# Shaping a nanobody against acylphosphatase

The nanobody covers a face of acylphosphatase formed by helices and the loops and strands beside them. Exposed aromatic rings lie among acidic and basic side chains, so both shape and charge vary across this surface.

Target sequence: MSDEARITAWVRGRVQGVGFRWFTRENALEIGGLTGFALNLDDGRVQVVAEGPRENCHRLLDWLRSGDTPGRVDGVTEIWDTPRGGYEGFQVR

Starting nanobody: QWQLVESGGGLVQAGGSLRLSCTASGFIFRRRAIGWYRQTAGNEREWVAAIFPDGSTEYADSVKGRFTISRDNAKNTVYLQMNSLKPEDTAVYYCAALEFPSRDSPLAKWYWGQGTPVTVSS

Folding the sequences together gives this model.
Amino acid sequence: MSDEARITAWVRGRVQGVGFRWFTRENALEIGGLTGFALNLDDGRVQVVAEGPRENCHRLLDWLRSGDTPGRVDGVTEIWDTPRGGYEGFQVR
Amino acid sequence: QWQLVESGGGLVQAGGSLRLSCTASGFIFRRRAIGWYRQTAGNEREWVAAIFPDGSTEYADSVKGRFTISRDNAKNTVYLQMNSLKPEDTAVYYCAALEFPSRDSPLAKWYWGQGTPVTVSS
Repeated sequence: MSDEARITAWVRGRVQGVGFRWFTRENALEIGGLTGFALNLDDGRVQVVAEGPRENCHRLLDWLRSGDTPGRVDGVTEIWDTPRGGYEGFQVR
Repeated sequence: QWQLVESGGGLVQAGGSLRLSCTASGFIFRRRAIGWYRQTAGNEREWVAAIFPDGSTEYADSVKGRFTISRDNAKNTVYLQMNSLKPEDTAVYYCAALEFPSRDSPLAKWYWGQGTPVTVSS
């Protein structure tokens, strides 16, 4: 029985127009077991929603904070929640 | 080590077409997403398109319907077909791959080609 979770992360910095959403999707696919999306927000942040095993959500979040992302991440704010379902794969929006 | 080499850039009039190529070596090409980026002077690189191992493709809104990305795994090559070119498409075009920090590598690393210049004249 897996411990499933949902994260919503808001990533600020130089994160739009640099492939950030694309590489977030690739990292989520490399980690595995994650569904959700990465979305450019009008205020310059990227919203990342991921659902899957809690450990896998943590790995994605750790990468978002790692400094190894495209662009430059100045901060990440996240909330944790129970999964809502309804995502097909991991999308760039 | 991973290498990416772009070619196919040049001068073209608005409304015209160019096909860019990106030849890769040093990694398992068919298992990696490959992206195209472009850069104008004084600006950060802008993502253009990506093709994934499952064959799916994604495009920036500014190029949807005009650009098509494709790959030939036998040749380790990704193509960017650019149609209906506009002066705003003038840039140096780069292909890129990202090595994620997983399994055997604690640091992510970007691999870029040298770039191929595209000029679209009005």

All structures and binding effects here are predictions from modelled interfaces, not measurements. Each step makes swaps in the template, the best nanobody so far. Numbering is sequential along each chain, rather than by an antibody scheme.

## Step 1: Positions 33, 34 and 96

Changing alanine 33 to histidine and isoleucine 34 to glutamate in CDR1, with alanine 96 to valine in CDR3, is predicted to impair binding. Neither nanobody can be placed reliably on the target, so contacts cannot explain the difference. The start remains the template.

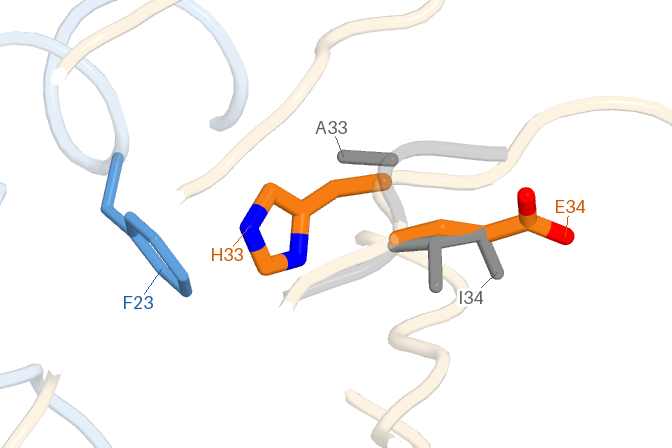
Alanine 33 to histidine and isoleucine 34 to glutamate near target Phe23, with the old binder overlaid on the new pose (old side chains gray, new orange, target blue). In every panel, a dashed line is a polar contact in that particular model; a bond that most other predictions lack is treated as absent in the text.

## Step 2: Positions 52 and 54

In CDR2, phenylalanine 52 to alanine and aspartate 54 to serine are together predicted to improve binding. The nanobody now adopts a defined position, with Ala52 against target Trp22 and Ser54 making no lasting contact. A small side chain may fit better beside the bulky indole, although either swap could be responsible. Both enter the template.

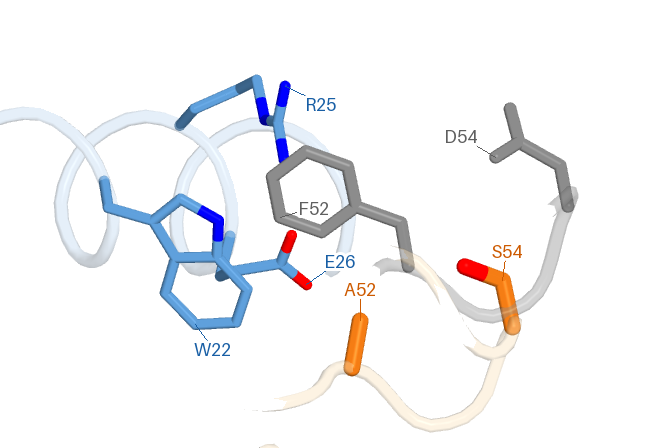
Phenylalanine 52 to alanine and aspartate 54 to serine, with target Trp22, Arg25 and Glu26.

## Step 3: Positions 31 and 56

Arginine 31 to lysine and serine 56 to arginine leave predicted binding about the same. Lys31 loses a marginal contact with target Glu30. Ser56 grazes target Trp22 and Arg25, whereas Arg56 brings a like charge near Arg25, without evident net cost. Neither swap is kept.

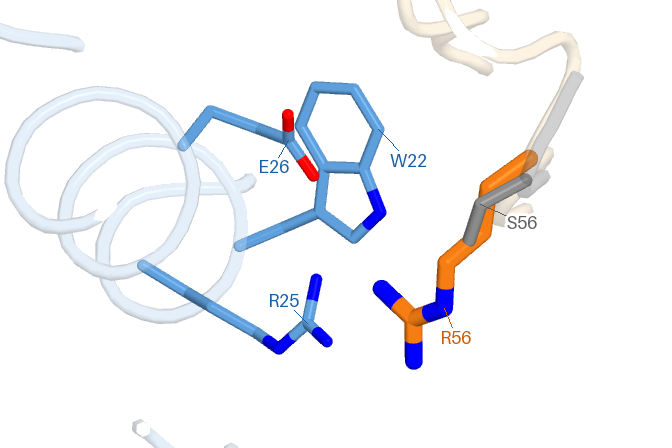
Serine 56 to arginine, with target Trp22, Arg25 and Glu26.

## Step 4: Positions 101 and 110

With proline 101 to tryptophan and tryptophan 110 to lysine in CDR3, the predicted effect is neutral. Trp101 lies against target Glu30, Ile31 and Arg59, replacing proline's Trp63 contact and backbone hydrogen bond to Arg59. Lys110 trades broad packing on target Phe23, Asp68, Thr69 and Pro70 for a salt bridge with Asp68. Gains and losses may cancel, and the template stands.

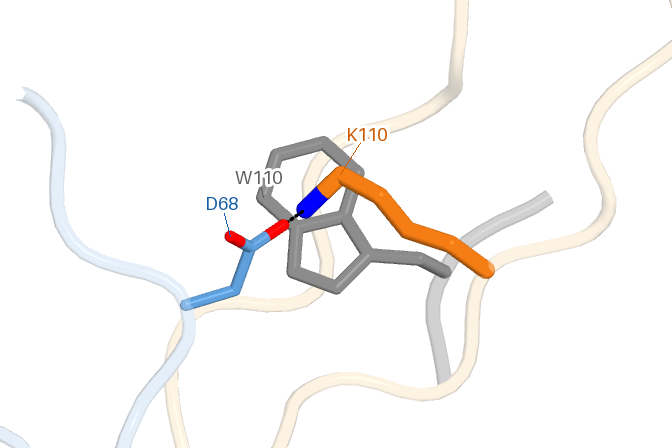
Tryptophan 110 to lysine beside target Asp68, with the old binder overlaid on the new pose.

## Step 5: Positions 51 and 108

Isoleucine 51 to leucine and alanine 108 to glycine hardly alter the modelled interaction. Either residue at 51 only brushes target Trp22, while Gly108 still skims target Asp68 but no longer Trp63. Such light contacts probably contribute little. Neither swap is retained.

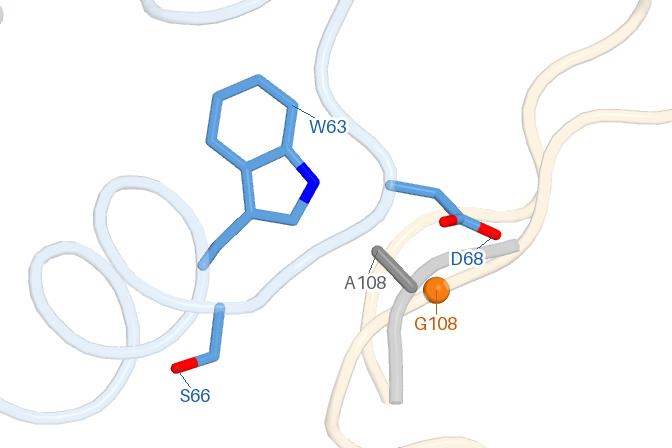
Alanine 108 to glycine, with target Trp63, Ser66 and Asp68.

## Step 6: Positions 57, 100 and 108

Threonine 57 to leucine, phenylalanine 100 to methionine and alanine 108 to asparagine are, as a set, neither favored nor disfavored by the calculation. Phe100 covers target Glu26, Asn27 and Glu30; methionine gives up Glu26. Asn108 fits more closely against target Trp63 and Asp68, perhaps compensating, while residue 57 remains peripheral. The template is unchanged.

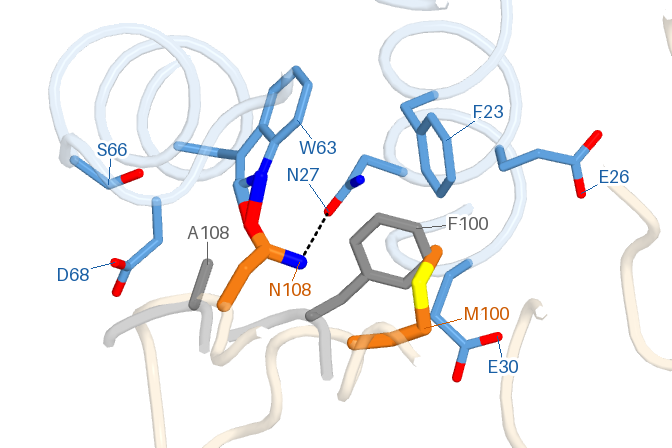
Phenylalanine 100 to methionine and alanine 108 to asparagine, with target Glu26, Asn27, Glu30, Trp63 and Asp68.

## Step 7: Positions 50 and 110

Combining alanine 50 to isoleucine with tryptophan 110 to glutamine is predicted to destabilize the complex. No dependable placement remains. Isoleucine may crowd the spot where Ala50 meets target Trp22 and Phe23, or glutamine may fail to replace tryptophan's broad contacts. Both swaps are dropped.

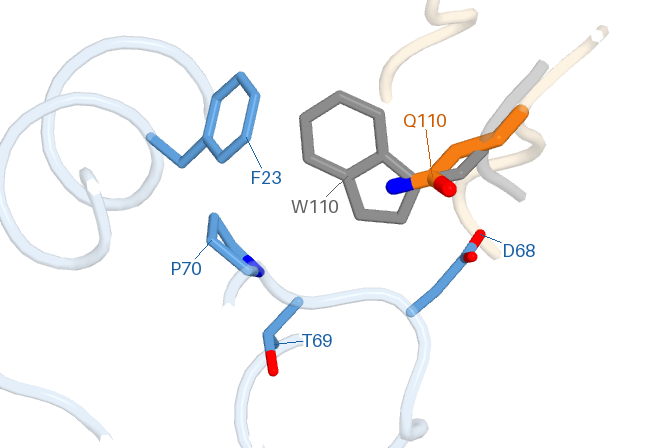
Tryptophan 110 to glutamine, with target Phe23, Asp68, Thr69 and Pro70.

## Step 8: Positions 52 and 100

After alanine 52 to leucine and phenylalanine 100 to leucine, the modelled interaction gets much weaker. The nanobody's position becomes uncertain. Leu52 may be too large beside target Trp22, as suspected for Phe52, but Leu100 could also contribute. The template stays.

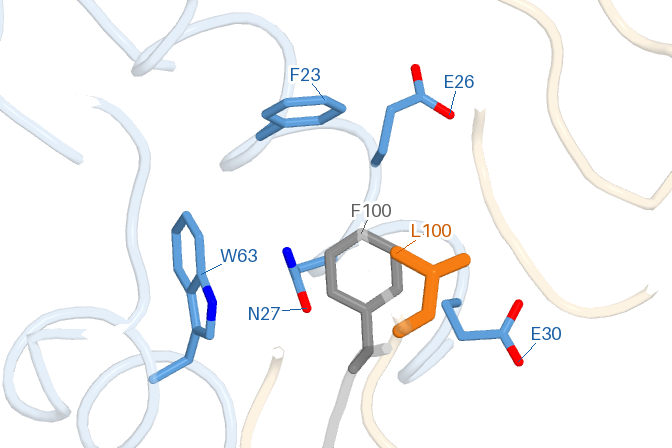
Phenylalanine 100 to leucine, with target Glu26, Asn27 and Glu30.

## Step 9: Positions 31 and 100

Arginine 31 to lysine with phenylalanine 100 to valine is disfavored by the calculation. No trustworthy pose emerges. Since Lys31 is tolerated in step 3, suspicion falls on valine, whose branched shape may fit poorly against the target helix. The pair is discarded.

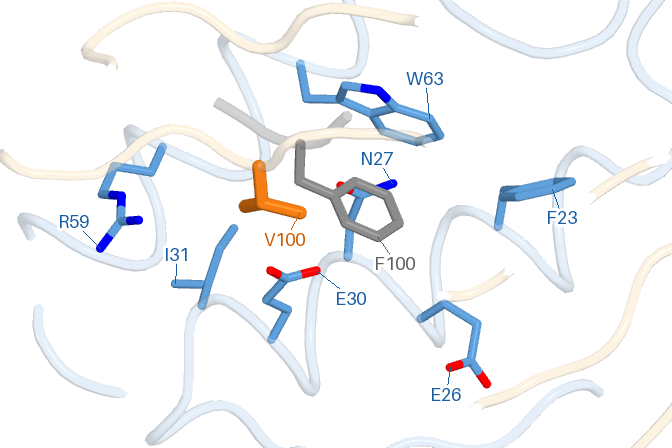
Phenylalanine 100 to valine, with target Glu26, Asn27, Glu30 and Ile31.

## Step 10: Positions 51 and 108

Isoleucine 51 to phenylalanine and alanine 108 to methionine make little difference to predicted binding. Phe51 stays at the fringe of target Trp22. Met108 rests on target Trp63 and Asp68 and hydrogen-bonds to Asp68 through its backbone. However, binder Trp110 loses contacts with Asp68, possibly offsetting that gain. Neither swap is adopted.

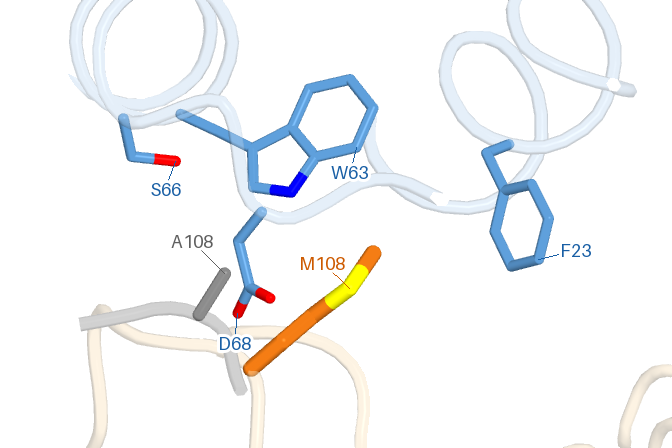
Alanine 108 to methionine, with target Phe23, Trp63, Ser66 and Asp68.

## Step 11: Positions 56 and 108

Pairing serine 56 to aspartate with alanine 108 to tyrosine is predicted to stabilize the complex. Glancing contacts become substantial: Asp56 forms a salt bridge with target Arg25, and Tyr108 spreads across target Asn27, Trp63 and Asp68, hydrogen-bonding to Asn27. Charge pairing and ring packing may both help. This variant becomes the template.

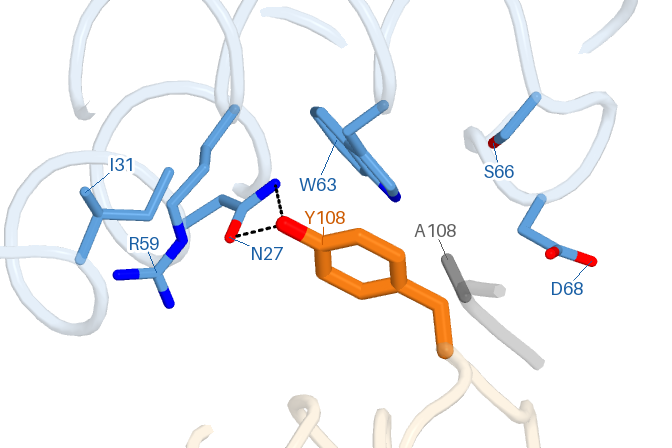
Alanine 108 to tyrosine, with target Asn27, Trp63 and Asp68.

## Step 12: Positions 100 and 108

For phenylalanine 100 to proline with tyrosine 108 to alanine, the predicted effect is negative. Pro100 reaches only target Glu30, and Ala108 only target Trp63. Reduced packing and the lost hydrogen bond to target Asn27 plausibly cost something in this sequence context. The template is retained.

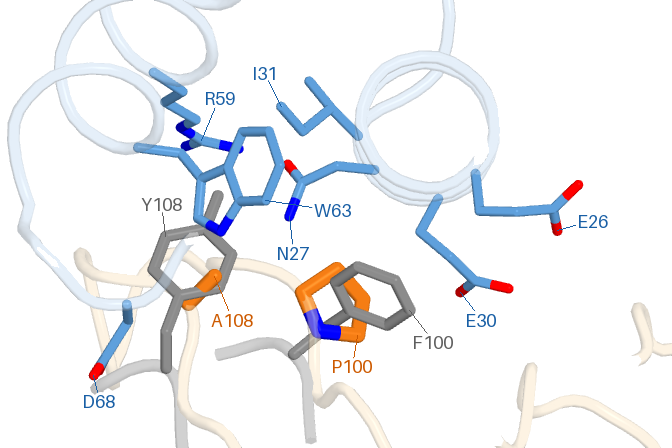
Phenylalanine 100 to proline and tyrosine 108 to alanine, with target Asn27, Glu30 and Trp63.

## Step 13: Positions 56 and 108

Aspartate 56 to serine and tyrosine 108 to phenylalanine are predicted to impair binding. The salt bridge with target Arg25 becomes a hydrogen bond. Phe108 preserves the ring packing but loses the bond to target Asn27, and binder Leu98 leaves target Trp63. The polar contacts probably matter here, though their shares cannot be separated. Both swaps are rejected.

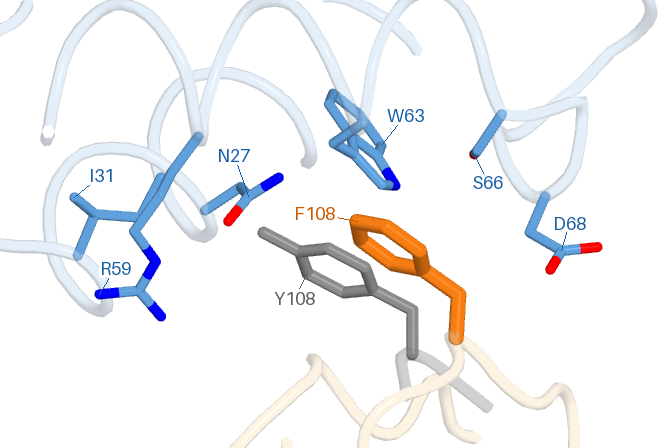
Tyrosine 108 to phenylalanine, with target Asn27, Trp63 and Asp68.

## Step 14: Positions 33 and 100

Alanine 33 to valine with phenylalanine 100 to glycine is strongly disfavored by the calculation. The complex has no settled arrangement to inspect. Valine may overfill the space where Ala33 meets target Glu26, while glycine removes a side chain and may loosen CDR3. The template holds.

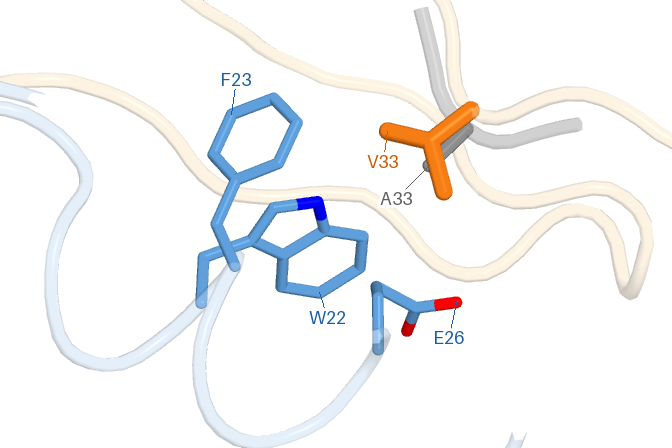
Alanine 33 to valine, with target Trp22, Phe23 and Glu26.

## Step 15: Positions 35, 52 and 56

Glycine 35 to aspartate, alanine 52 to arginine and aspartate 56 to lysine are predicted to destabilize the complex severely. Without a reliable pose, explanations are tentative: Asp35 may bury a charge near target Phe23, Arg52 may crowd target Trp22, and Lys56 may repel target Arg25. None is carried forward.

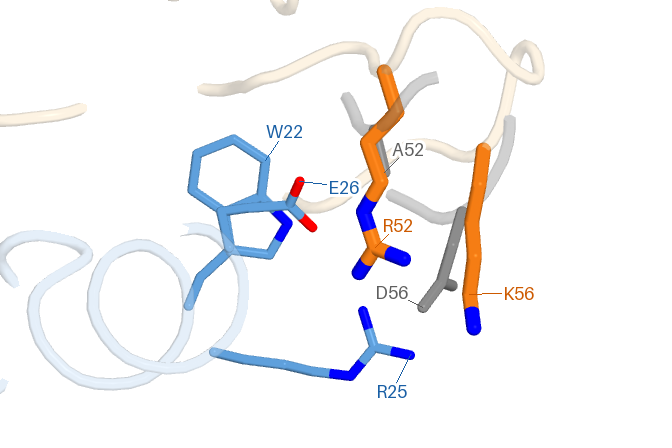
Alanine 52 to arginine and aspartate 56 to lysine, with target Trp22, Arg25 and Glu26.

## Step 16: Positions 32, 100 and 108

With arginine 32 to asparagine, phenylalanine 100 to tyrosine and tyrosine 108 to asparagine, the modelled interaction gets weaker. Asn32 loses a faint contact with target Glu30, and Tyr100 packs much as phenylalanine does. Asn108 no longer reaches target Asn27, a possible cause. The template remains.

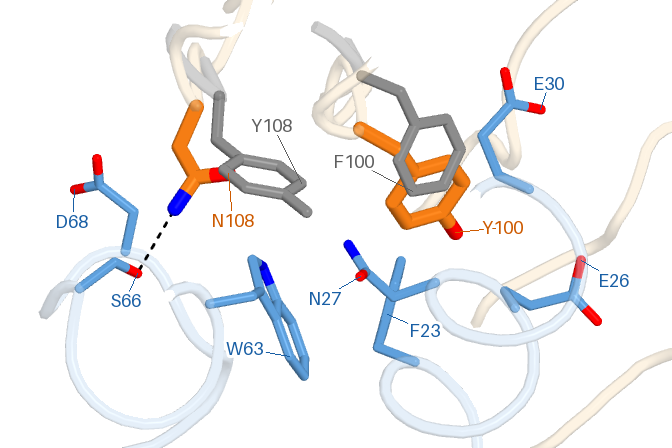
Phenylalanine 100 to tyrosine and tyrosine 108 to asparagine, with target Asn27, Glu30, Trp63 and Asp68.

## Step 17: Positions 32, 100 and 108

Arginine 32 to leucine, phenylalanine 100 to proline and tyrosine 108 to alanine are predicted to improve binding greatly. Pro100 and Ala108 again retain only target Glu30 and Trp63, respectively. Leu32 alone distinguishes this variant from step 12, so it accounts for the reversal despite making no persistent target contact.

Its effect appears indirect, perhaps through reshaping CDR1. Binder Arg31 gains a salt bridge with target Glu30, binder Tyr37 hydrogen-bonds to the backbone of target Val18, and binder Ala52 reaches target Glu26, although Trp110 loses its bond to the backbone of target Asp68. All three swaps are kept.

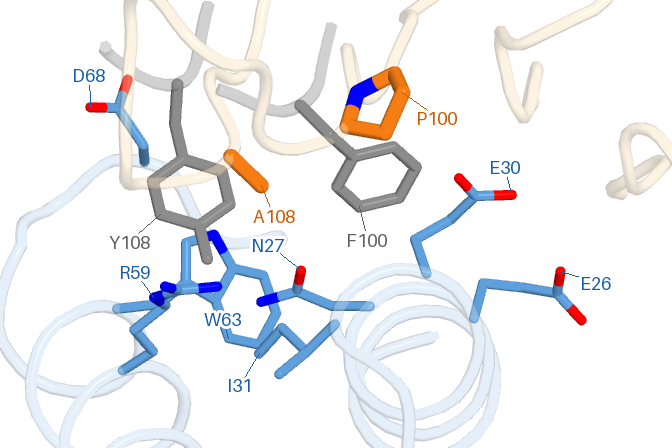
Phenylalanine 100 to proline and tyrosine 108 to alanine, with target Glu26, Glu30, Trp63 and Asp68.

## What this target wants from a binder

The step 17 variant is the best overall, with far stronger predicted binding than the start. It differs by Leu32, Ala52, Ser54, Asp56 and Pro100.

Final nanobody: QWQLVESGGGLVQAGGSLRLSCTASGFIFRRLAIGWYRQTAGNEREWVAAIAPSGDTEYADSVKGRFTISRDNAKNTVYLQMNSLKPEDTAVYYCAALEPPSRDSPLAKWYWGQGTPVTVSS

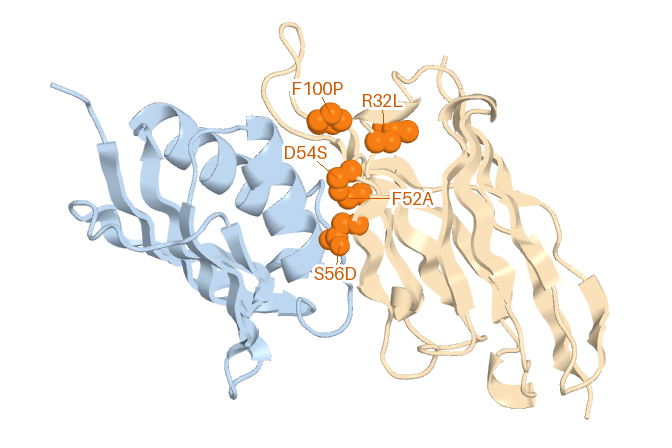
The final complex, with the target pale blue, the binder pale orange and side chains that differ from the start as orange spheres.

The predictions favor small binder residues at 33, 50 and 52 against the target helix bearing Trp22, Phe23 and Glu26. Larger hydrophobic groups extend the interface: Leu98 on target Phe23 and Trp63, and Trp110 on target Phe23 and the Asp68 to Pro70 loop. Around them, binder Arg31, Glu44 and Asp56 pair with the opposite charges of target Glu30, Arg14 and Arg25, respectively.

Preferences at binder positions 100 and 108 depend on context. Phenylalanine and tyrosine are favored alongside Arg32, yet proline and alanine with Leu32 give the best predicted result. The calculations argue against added bulk at 33, 50 or 52 and against glycine, valine or leucine at 100, though each of these is tested only alongside other swaps.